A binder at this site had to cover exposed methionine, valine and tyrosine side chains on a largely helical surface, while satisfying the glutamines and charged residues among them. Burying the greasy groups pays, but pulling water off the polar ones costs energy unless they find new partners.

The target was the IMS import disulfide relay-system CHCH-CHCH-like Cx9C domain-containing protein from Filobasidium floriforme: MDIAYNLVASKCAQQMQAYQECVMKNQDGNWADICRDQSQAVTQCANETIPNLSSLKTTCQSQIETYTRCVDSASRTGLSDKEMEESCRDSMKDLWKCCEGVLGGVAGGSS

The starting binder was a 120-residue nanobody: QVQLQESGGGLVQAGGSLRLSCAASGSSFSGNAMGWYRQAPGKQRELLASISSGGNTNYADSVKDRFTISRDNAKNTVYLQINSLKPEDTAVYYCNSLEMTGYGTMRSYWGQGTQVTVSS

Backbone model:
């Protein structure tokens, strides 16, 4: 599980949705050119969201490992996404608290 | 690599309904945007409905009151409910999956299509 992708998906959901929609409408064309603005918006949002990914991994390693073990255990037992969220809620909350400390509160998404 | 398999097409009388299914295998379904398209002979392929990885839906104006897209992430399946069918809905219907392979790139996967024929 990659926490950086989770943060980007949460913070940049509107940009990602706009890019997906643009590509869906232009699949028979050269979508890389047609949707360049939307692609650049996702990249820009992602770069602004995780400026200190290395520091996050170092500072929050314990919380990342705990959450990763919980998700891996839930996956091995075949839990649904909902059941996994419930099983790993505490470790996810601990991880988000650590991430907020490292990122100065910019990592929180409305999602 | 993602493989997509459509089902649920067929012959139906005008005013009827069908539910199309698209089962995905090979990659994470829940992270991908899914879409339904159709192409009638001699016409351009038309986007009908899409559902984002977060569950947000969009519809073409021509179908938005009659068609409903949904997804079941536990079954890796996307559905298109098509109601109040008209002869002009006759086409091959295609499922599509968009996988983000990096922040700025997408990979597109297509199913083989399922035929929908609406008789008057």
């Amino acid at each position: 599980m990659d926490i950086a992708y989770n943060l980007v998906a949460s913070k940049c959901a509107q940009q990602m949705q706009a890019y997906q929609e643009c590509v869906m409408k232009n699949q028979d064309g050269n979508w890389a050119d047609i949707c360049r603005d939307q692609s650049q918006a996702v990249t820009q949002c992602a770069n602004e969201t995780i400026p200190n990914l290395s520091s996050l991994k170092t500072t929050c390693q314990s919380q990342i490992e705990t959450y990763t073990r919980c998700v891996d255990s839930a996956s091995r037992t075949g839990l649904s996404d909902k059941e996994m969220e419930e099983s790993c809620r505490d470790s996810m909350k601990d991880l988000w608290k650590c991430c907020e400390g490292v990122l100065g509160g910019v990592a929180g998404g409305s999602s | 690599q993602v493989q997509l398999q459509e089902s649920g097409g067929g012959l139906v009388q005008a005013g009827g309904s069908l539910r199309l299914s698209c089962a995905a295998s090979g990659s994470s379904f829940s992270g991908n945007a899914m879409g339904w398209y159709r192409q009638a002979p001699g016409k351009q392929r038309e986007l009908l409905a899409s559902i984002s990885s977060g569950g947000n839906t969009n519809y073409a104006d021509s179908v938005k009151d009659r068609f409903t897209i949904s997804r079941d992430n536990a079954k890796n399946t996307v559905y298109l409910q098509i109601n109040s069918l008209k002869p002009e809905d006759t086409a091959v219907y295609y499922c599509n999956s968009l996988e983000m392979t990096g922040y700025g790139t997408m990979r597109s996967y297509w199913g083989q299509g399922t035929q929908v024929t609406v008789s008057s």

All structures here were computational predictions, and each outcome was calculated from the modelled interface rather than measured. Each step mutated the parent, meaning the best binder up to that point. Numbering runs sequentially along each chain and follows no antibody scheme.

## Step 1: Gly35, Ser50, Gly104

The binder received threonine in place of Gly35, aspartate in place of Ser50 and serine in place of Gly104. Gly35 had grazed target Met24, Ser50 had rested against it, and the Gly104 backbone had hydrogen-bonded to target Tyr19. This combination tended to worsen predicted binding and was dropped. No reliable pose emerged. A charge beside methionine may have been costly, but the mutations were not separated.

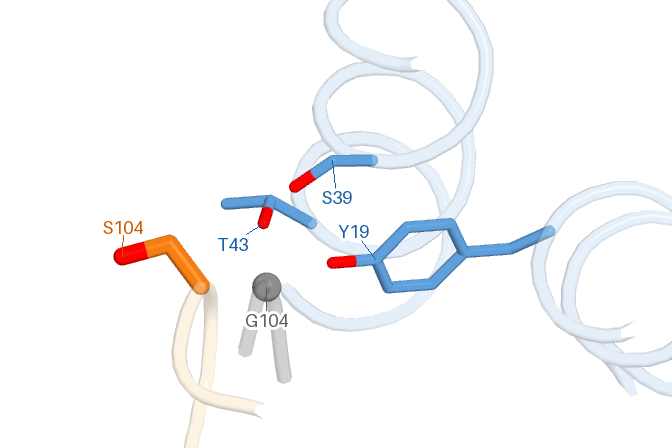
Serine in place of Gly104 near target Tyr19, Ser39 and Thr43, with the old side chain gray, the new one orange and target residues blue. In every panel, a dashed line is a polar contact in that particular model; a bond that most other predictions lack is treated as absent in the text.

## Step 2: Ala33

Histidine went in place of Ala33, a CDR1 residue lying against target Gln20. After this mutation, the binder was predicted to hold on far more loosely than the parent, and it could not be placed with confidence. The ring probably needed more room than a methyl group's niche offered.

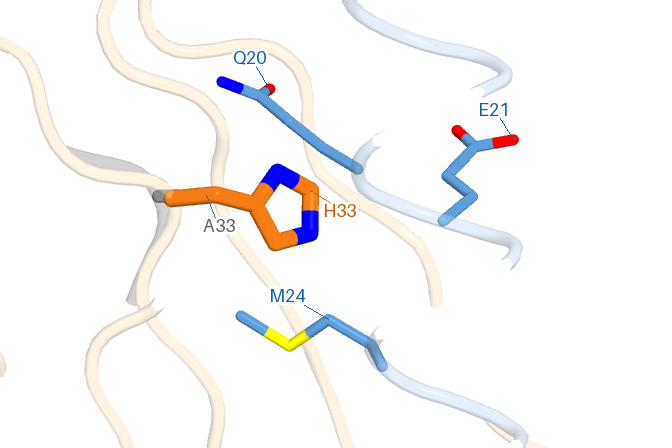
Histidine in place of Ala33, near target Gln20, Glu21 and Met24.

## Step 3: Ser50, Ser52, Tyr103

This step put arginine in place of Ser50, glycine in place of Ser52 and glutamate in place of Tyr103. On the target, Ser50 had met Met24, Ser52 had brushed Gln20, and Tyr103 had covered Thr43 and Ala46. The set weakened predicted binding and left the pose uncertain. Bringing charges into packing contacts was a plausible cause.

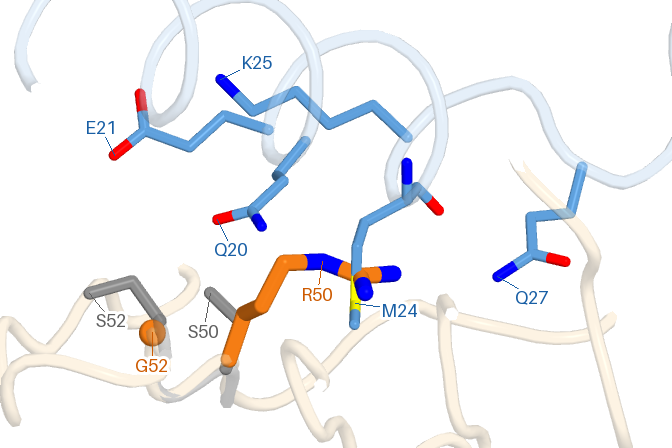
Arginine in place of Ser50 and glycine in place of Ser52, near target Gln20, Glu21 and Met24.

## Step 4: Gly35, Ser53, Asn56

Leucine came in place of Gly35, threonine in place of Ser53 and tryptophan in place of Asn56. Gly35 and Ser53 had lightly touched target Met24 and Gln20, respectively, while Asn56 had hydrogen-bonded to target Gln17. The computed call: worse. All three mutations added bulk, so crowding was possible, though no dependable pose was available to show it.

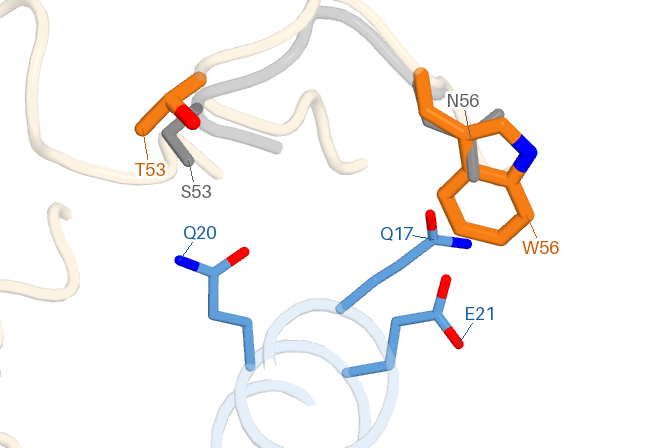
Tryptophan in place of Asn56 and threonine in place of Ser53, near target Gln17, Gln20 and Glu21.

## Step 5: Gly104

Consider serine alone in place of Gly104, whose backbone had bonded to target Tyr19. It tended to leave predicted binding unchanged and was not kept. Serine made the same bond, which needs no particular side chain. The loss in step 1 therefore probably involved position 35 or 50.

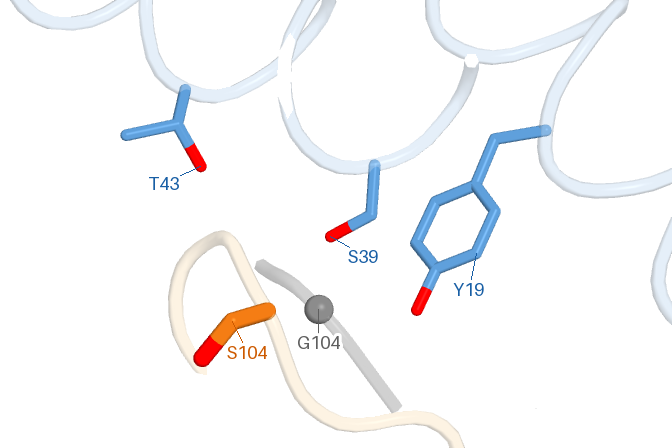
Serine in place of Gly104, near target Tyr19, Ser39 and Thr43.

## Step 6: Leu98

Asparagine went in place of Leu98, which had nestled against target Gln20, Val23 and Met24 from CDR3. Afterward, the modelled grip was looser than the parent's, with no trustworthy pose. Asparagine is close to leucine in size but polar, suggesting that this patch needed a hydrocarbon partner.

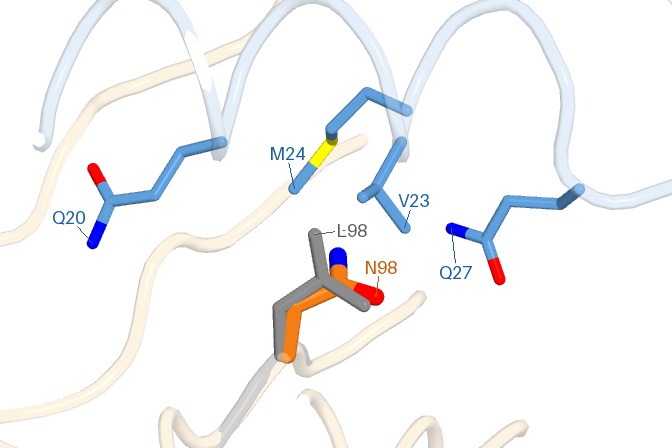
Asparagine in place of Leu98, near target Gln20, Val23 and Met24.

## Step 7: Leu98, Tyr103, Gly104

The mutations were histidine in place of Leu98, methionine in place of Tyr103 and proline in place of Gly104. The old residues had engaged, in order, the target's patch around Val23, its Thr43 and Ala46, and its Tyr19. The trio weakened computed binding, and its contacts were unresolved. Histidine's polarity, the lost tyrosine ring or proline's rigidity could each have contributed.

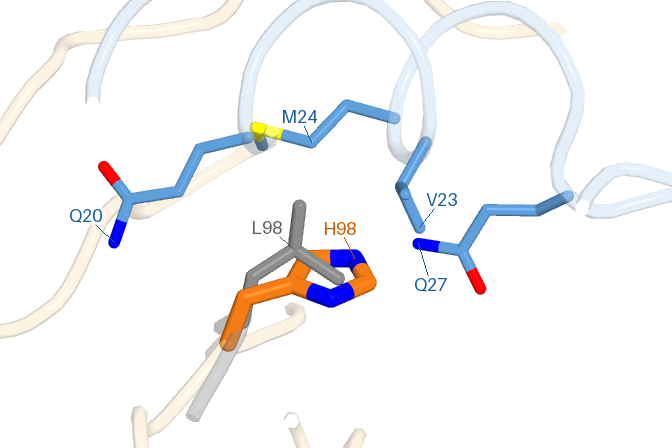
Histidine in place of Leu98, near target Gln20, Val23 and Met24.

## Step 8: Ser28

Threonine went in place of Ser28, a CDR1 residue without a lasting target contact. The predicted call: no difference. Threonine found no steady partner either, although binder Tyr103 gained a backbone hydrogen bond to target Thr43. The starting design remained the parent.

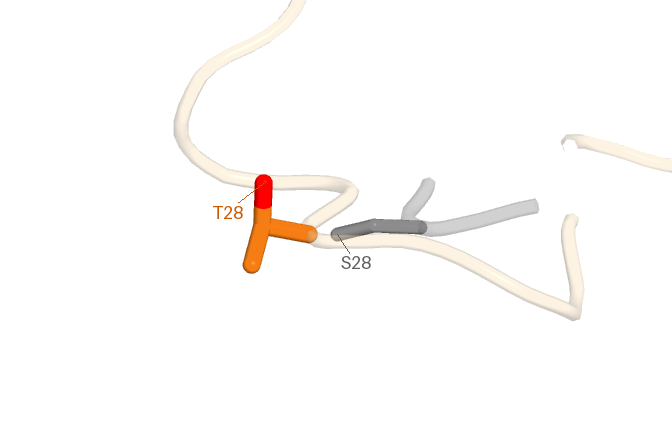
Threonine in place of Ser28, with no target residue close enough to draw.

## Step 9: Gly31, Asn96, Glu99

Consider arginine in place of Gly31, isoleucine in place of Asn96 and arginine in place of Glu99. Only Asn96 had made a steady contact, a hydrogen bond to target Gln27. Together these tended to improve predicted binding, and the variant became the parent.

In a shifted pose, Arg99 formed a salt bridge with target Asp81, Ile96 lay against target Met24 and Gln27, and Arg31 skimmed target Asn6 and Gln20. Binder Ser53 and Gln1 gained hydrogen bonds to target Gln20 and Asp81, respectively, while binder Tyr37 lost some contacts. Better charge matching and added hydrophobic cover were likely reasons, though no mutation could be credited alone.

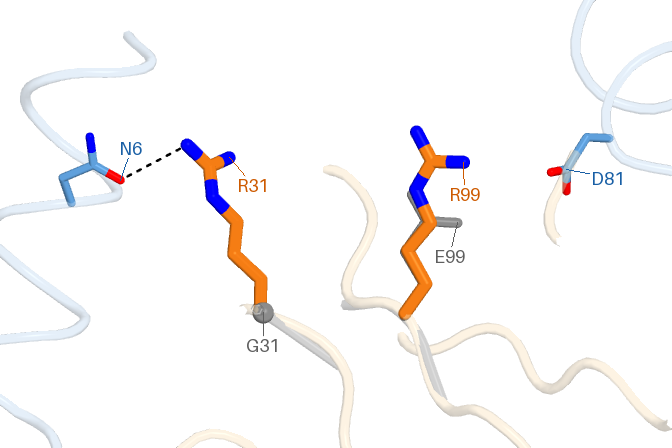
Arginines in place of Gly31 and Glu99, near target Asn6 and Asp81.

## Step 10: Ala33, Met34, Tyr109

The new parent received asparagine in place of Ala33, isoleucine in place of Met34 and methionine in place of Tyr109. On the target, Ala33 had met Gln20, Met34 had grazed Met24, and Tyr109 had packed against and hydrogen-bonded to Asp81. After these mutations, the predicted hold was far looser than the parent's.

Asn33 touched target Gln20 and Met24, Ile34 stayed marginal, and Met109 had no steady partner. The pose moved, and the bonds gained by binder Ser53 and Gln1 disappeared. Extra bulk at position 33 and the missing tyrosine hydroxyl were both suspects.

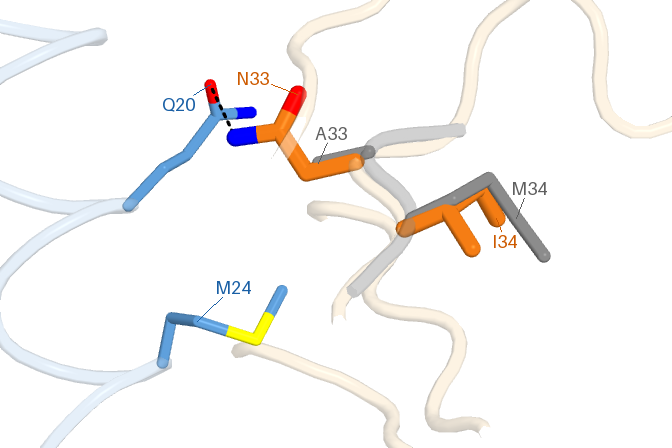
Asparagine in place of Ala33 and isoleucine in place of Met34, near target Gln20 and Met24.

## Step 11: Gly102, Gly104, Arg107

CDR3 took asparagine in place of Gly102, serine in place of Gly104 and tyrosine in place of Arg107. Gly102 had lacked a steady partner, Gly104 had bonded to target Tyr19, and Arg107 had salt-bridged target Asp81 while contacting its Leu79 and Met84. The set improved predicted binding and was carried forward.

The pose shifted, Asn102 engaged target Lys57, and Ser104 made backbone hydrogen bonds with target Tyr19 and Ser39. Binder Met100 reached target Val42, and binder Tyr103 gained packing on target Val8 and a bond to Thr43. Tyr107 had no stable contact, so gains along the loop apparently outweighed the lost salt bridge. Serine had been neutral alone in the starting design, which left its share unclear.

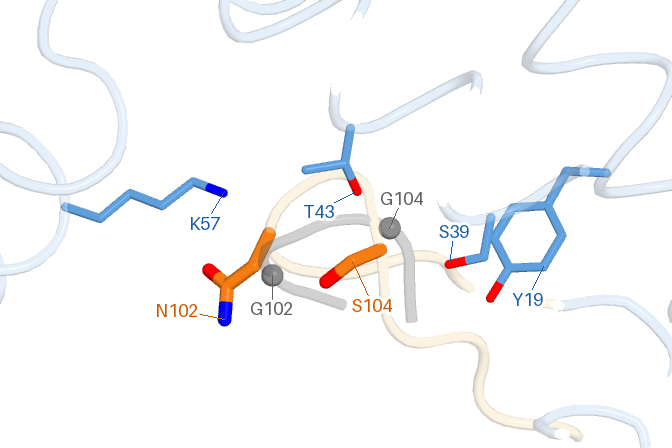
Serine in place of Gly104 and asparagine in place of Gly102, near target Tyr19, Ser39 and Lys57.

## Step 12: Ile96, Thr105, Ser108

This step put valine in place of Ile96, valine in place of Thr105 and proline in place of Ser108. On the target, Ile96 had covered Met24, Thr105 had brushed Tyr19, and Ser108 had hydrogen-bonded to Gln27 and leaned on Trp31. The computed call: worse. The valines retained the old contacts, whereas Pro108 touched its partners without the hydrogen bond. That loss may have mattered, along with small rearrangements elsewhere.

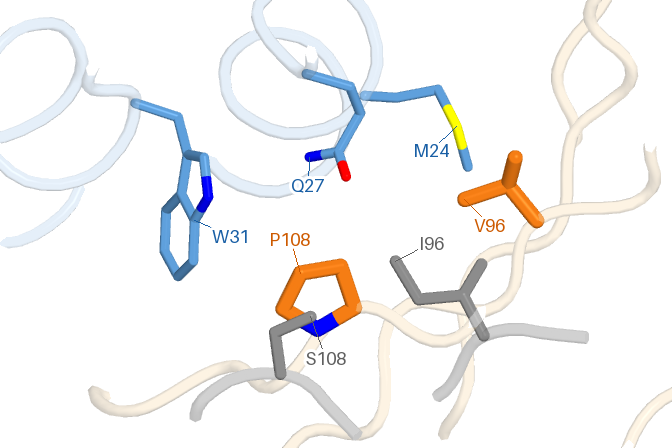
Proline in place of Ser108 and valine in place of Ile96, near target Met24, Gln27 and Trp31.

## Step 13: Ser27, Ser52, Leu98

Consider arginine in place of Ser27, alanine in place of Ser52 and lysine in place of Leu98. Ser27 had no regular partner, Ser52 had skimmed target Gln17 and Gln20, and Leu98 had covered target Gln20, Val23 and Met24. These mutations tended to worsen predicted binding greatly, leaving no credible pose. A charge on the hydrophobic patch was the likeliest cause, consistent with the other polar replacements of Leu98.

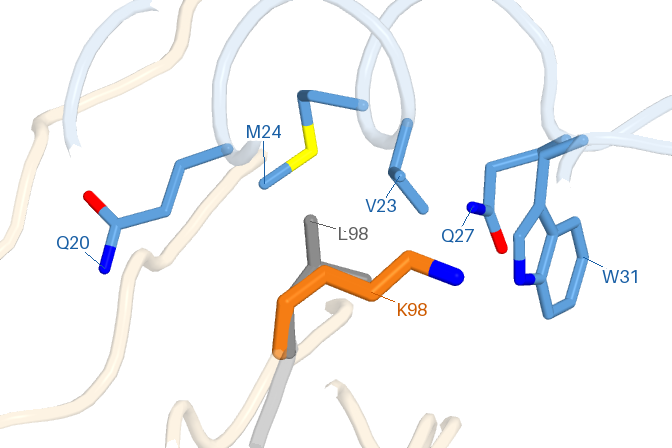
Lysine in place of Leu98, near target Gln20, Val23 and Met24.

## Step 14: Arg31, Ala33, Met106

Glycine went in place of Arg31, tyrosine in place of Ala33 and leucine in place of Met106. In this parent, Arg31 had salt-bridged target Asp2 and lain against its Tyr5, and Ala33 had met target Gln20. Met106 had covered target Tyr19, Gln20 and Val23, with a backbone bond to Trp31. Afterward, the binder was expected to hold on far more loosely than the parent.

Gly31 bonded to target Gln20, and Leu106 kept the packing but lost the backbone bond. Tyr33 spread over target Gln20, Glu21 and Met24, while binder Ser50 and Ser53 lost contacts there, suggesting that the ring displaced useful neighbors.

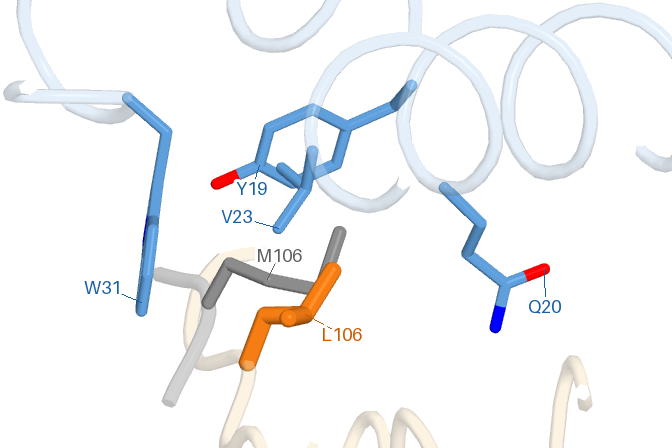
Leucine in place of Met106, near target Tyr19, Gln20, Val23 and Trp31.

## Step 15: Asn102

Tyrosine came in place of Asn102, which had held target Lys57 through packing and a backbone hydrogen bond. The mutation weakened predicted binding. Tyr102 lay against target Met1, Lys57 and Ile64 in an altered pose. Binder Tyr103 also reached Ile64, but lost its packing on target Val8 and Ala46 and its bond to Thr43. The new ring seemingly drew its neighbor out of a better seat.

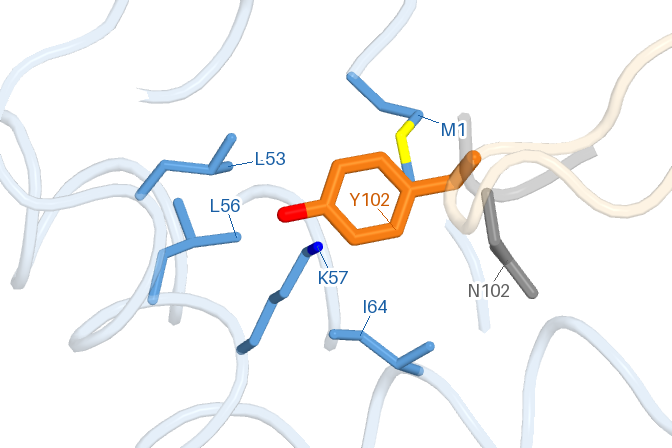
Tyrosine in place of Asn102, near target Met1, Lys57 and Ile64.

## Step 16: Arg31

Glycine alone went in place of Arg31, the partner of target Asp2 and Tyr5. The predicted call: worse. Gly31 only grazed target Tyr5 and Gln20, so arginine's packing, charge or both had probably helped. The drop was smaller than in step 14, implying that the other mutations there had added to the damage.

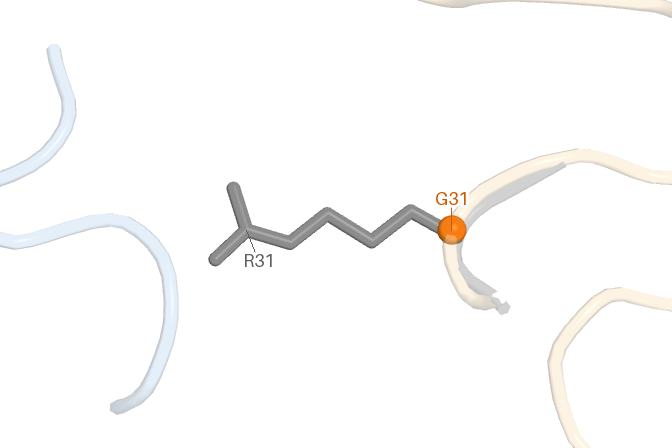
Glycine in place of Arg31, with no target residue near enough to draw.

## Step 17: Asn58

Consider aspartate in place of Asn58, a CDR2 residue that had hydrogen-bonded to target Glu21. It tended to improve predicted binding and gave the next parent. Asp58 formed a salt bridge with target Lys25, probably benefiting from a matching charge without added bulk. Elsewhere, binder Asn102 and Tyr103 gained hydrogen bonds to the target's N-terminus, while binder Arg31 lost its salt bridge with target Asp2.

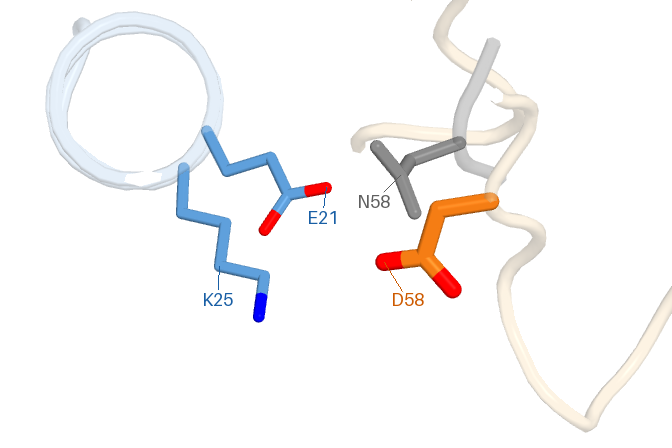
Aspartate in place of Asn58, near target Glu21 and Lys25.

## Step 18: Ser28, Asn56, Ser108

The binder received asparagine in place of Ser28, aspartate in place of Asn56 and proline in place of Ser108. Ser28 had lacked a steady contact, Asn56 had rested on target Gln17, and Ser108 had engaged target Gln27 and Trp31. After these mutations, the modelled hold was far looser than the parent's, and the pose was undetermined. Proline again removed a bonding hydroxyl, and Asp56 may have been repelled by target Glu21, but neither effect was isolated.

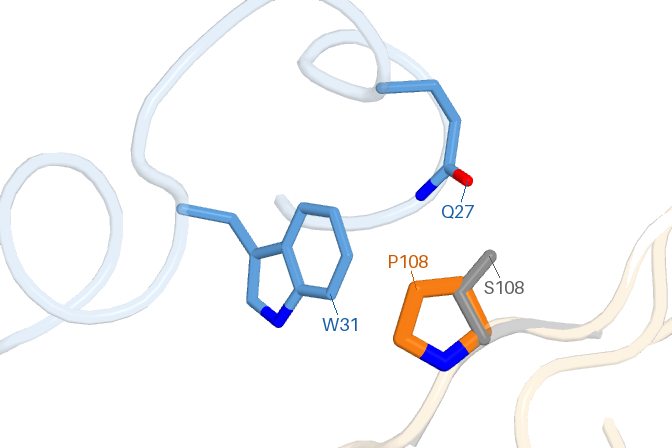
Proline in place of Ser108, near target Gln27 and Trp31.

## What the predictions favored

The best design came from step 17 and was predicted to bind far better than the start. It carried Arg31, Asp58, Ile96, Arg99, Asn102, Ser104 and Tyr107: QVQLQESGGGLVQAGGSLRLSCAASGSSFSRNAMGWYRQAPGKQRELLASISSGGNTDYADSVKDRFTISRDNAKNTVYLQINSLKPEDTAVYYCISLRMTNYSTMYSYWGQGTQVTVSS

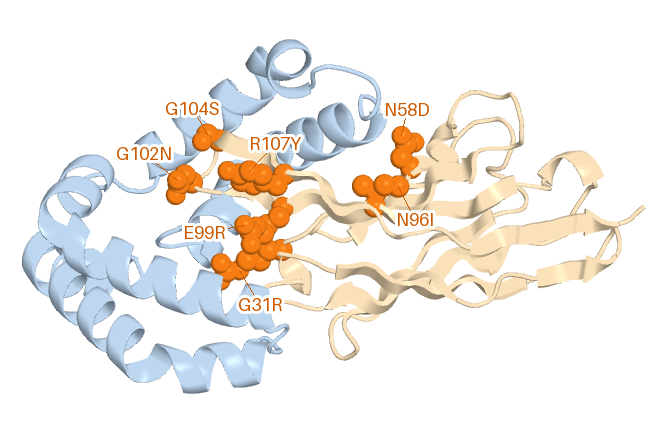
The whole final complex, with the target pale blue, the binder pale orange and side chains that differ from the start as orange spheres.

The predictions favored a hydrophobic center, with binder Leu47, Ile96, Leu98, Met100 and Met106 covering the surface around target Tyr19, Val23 and Met24. Leu98 had the clearest support. Beside it, small Ala33 and Ser50 fitted against target Gln20 and Met24, while the binder's aromatic Tyr103 reached the target's N-terminal stretch and Ala46.

Around that center, the favored residues were polar and matched to their partners. Binder Ser53, Ser104 and Ser108 hydrogen-bonded to target Gln20, Ser39 and Gln27, respectively, and binder Asn102 to the target's N-terminus. Binder Arg45 and Asp58 paired with target Asp28 and Lys25, and the long side chain of binder Arg31 rested on target Tyr5.

The models disfavored enlarging Ala33, making position 98 polar, stripping Arg31 of its side chain and putting tyrosine at 102. Charge at 50, bulk at 35, replacement of Tyr103 and proline at 108 also appeared unfavorable, though these were seen only in combinations. Larger side chains tended not to help predicted binding when their new contacts came at the expense of their neighbors'.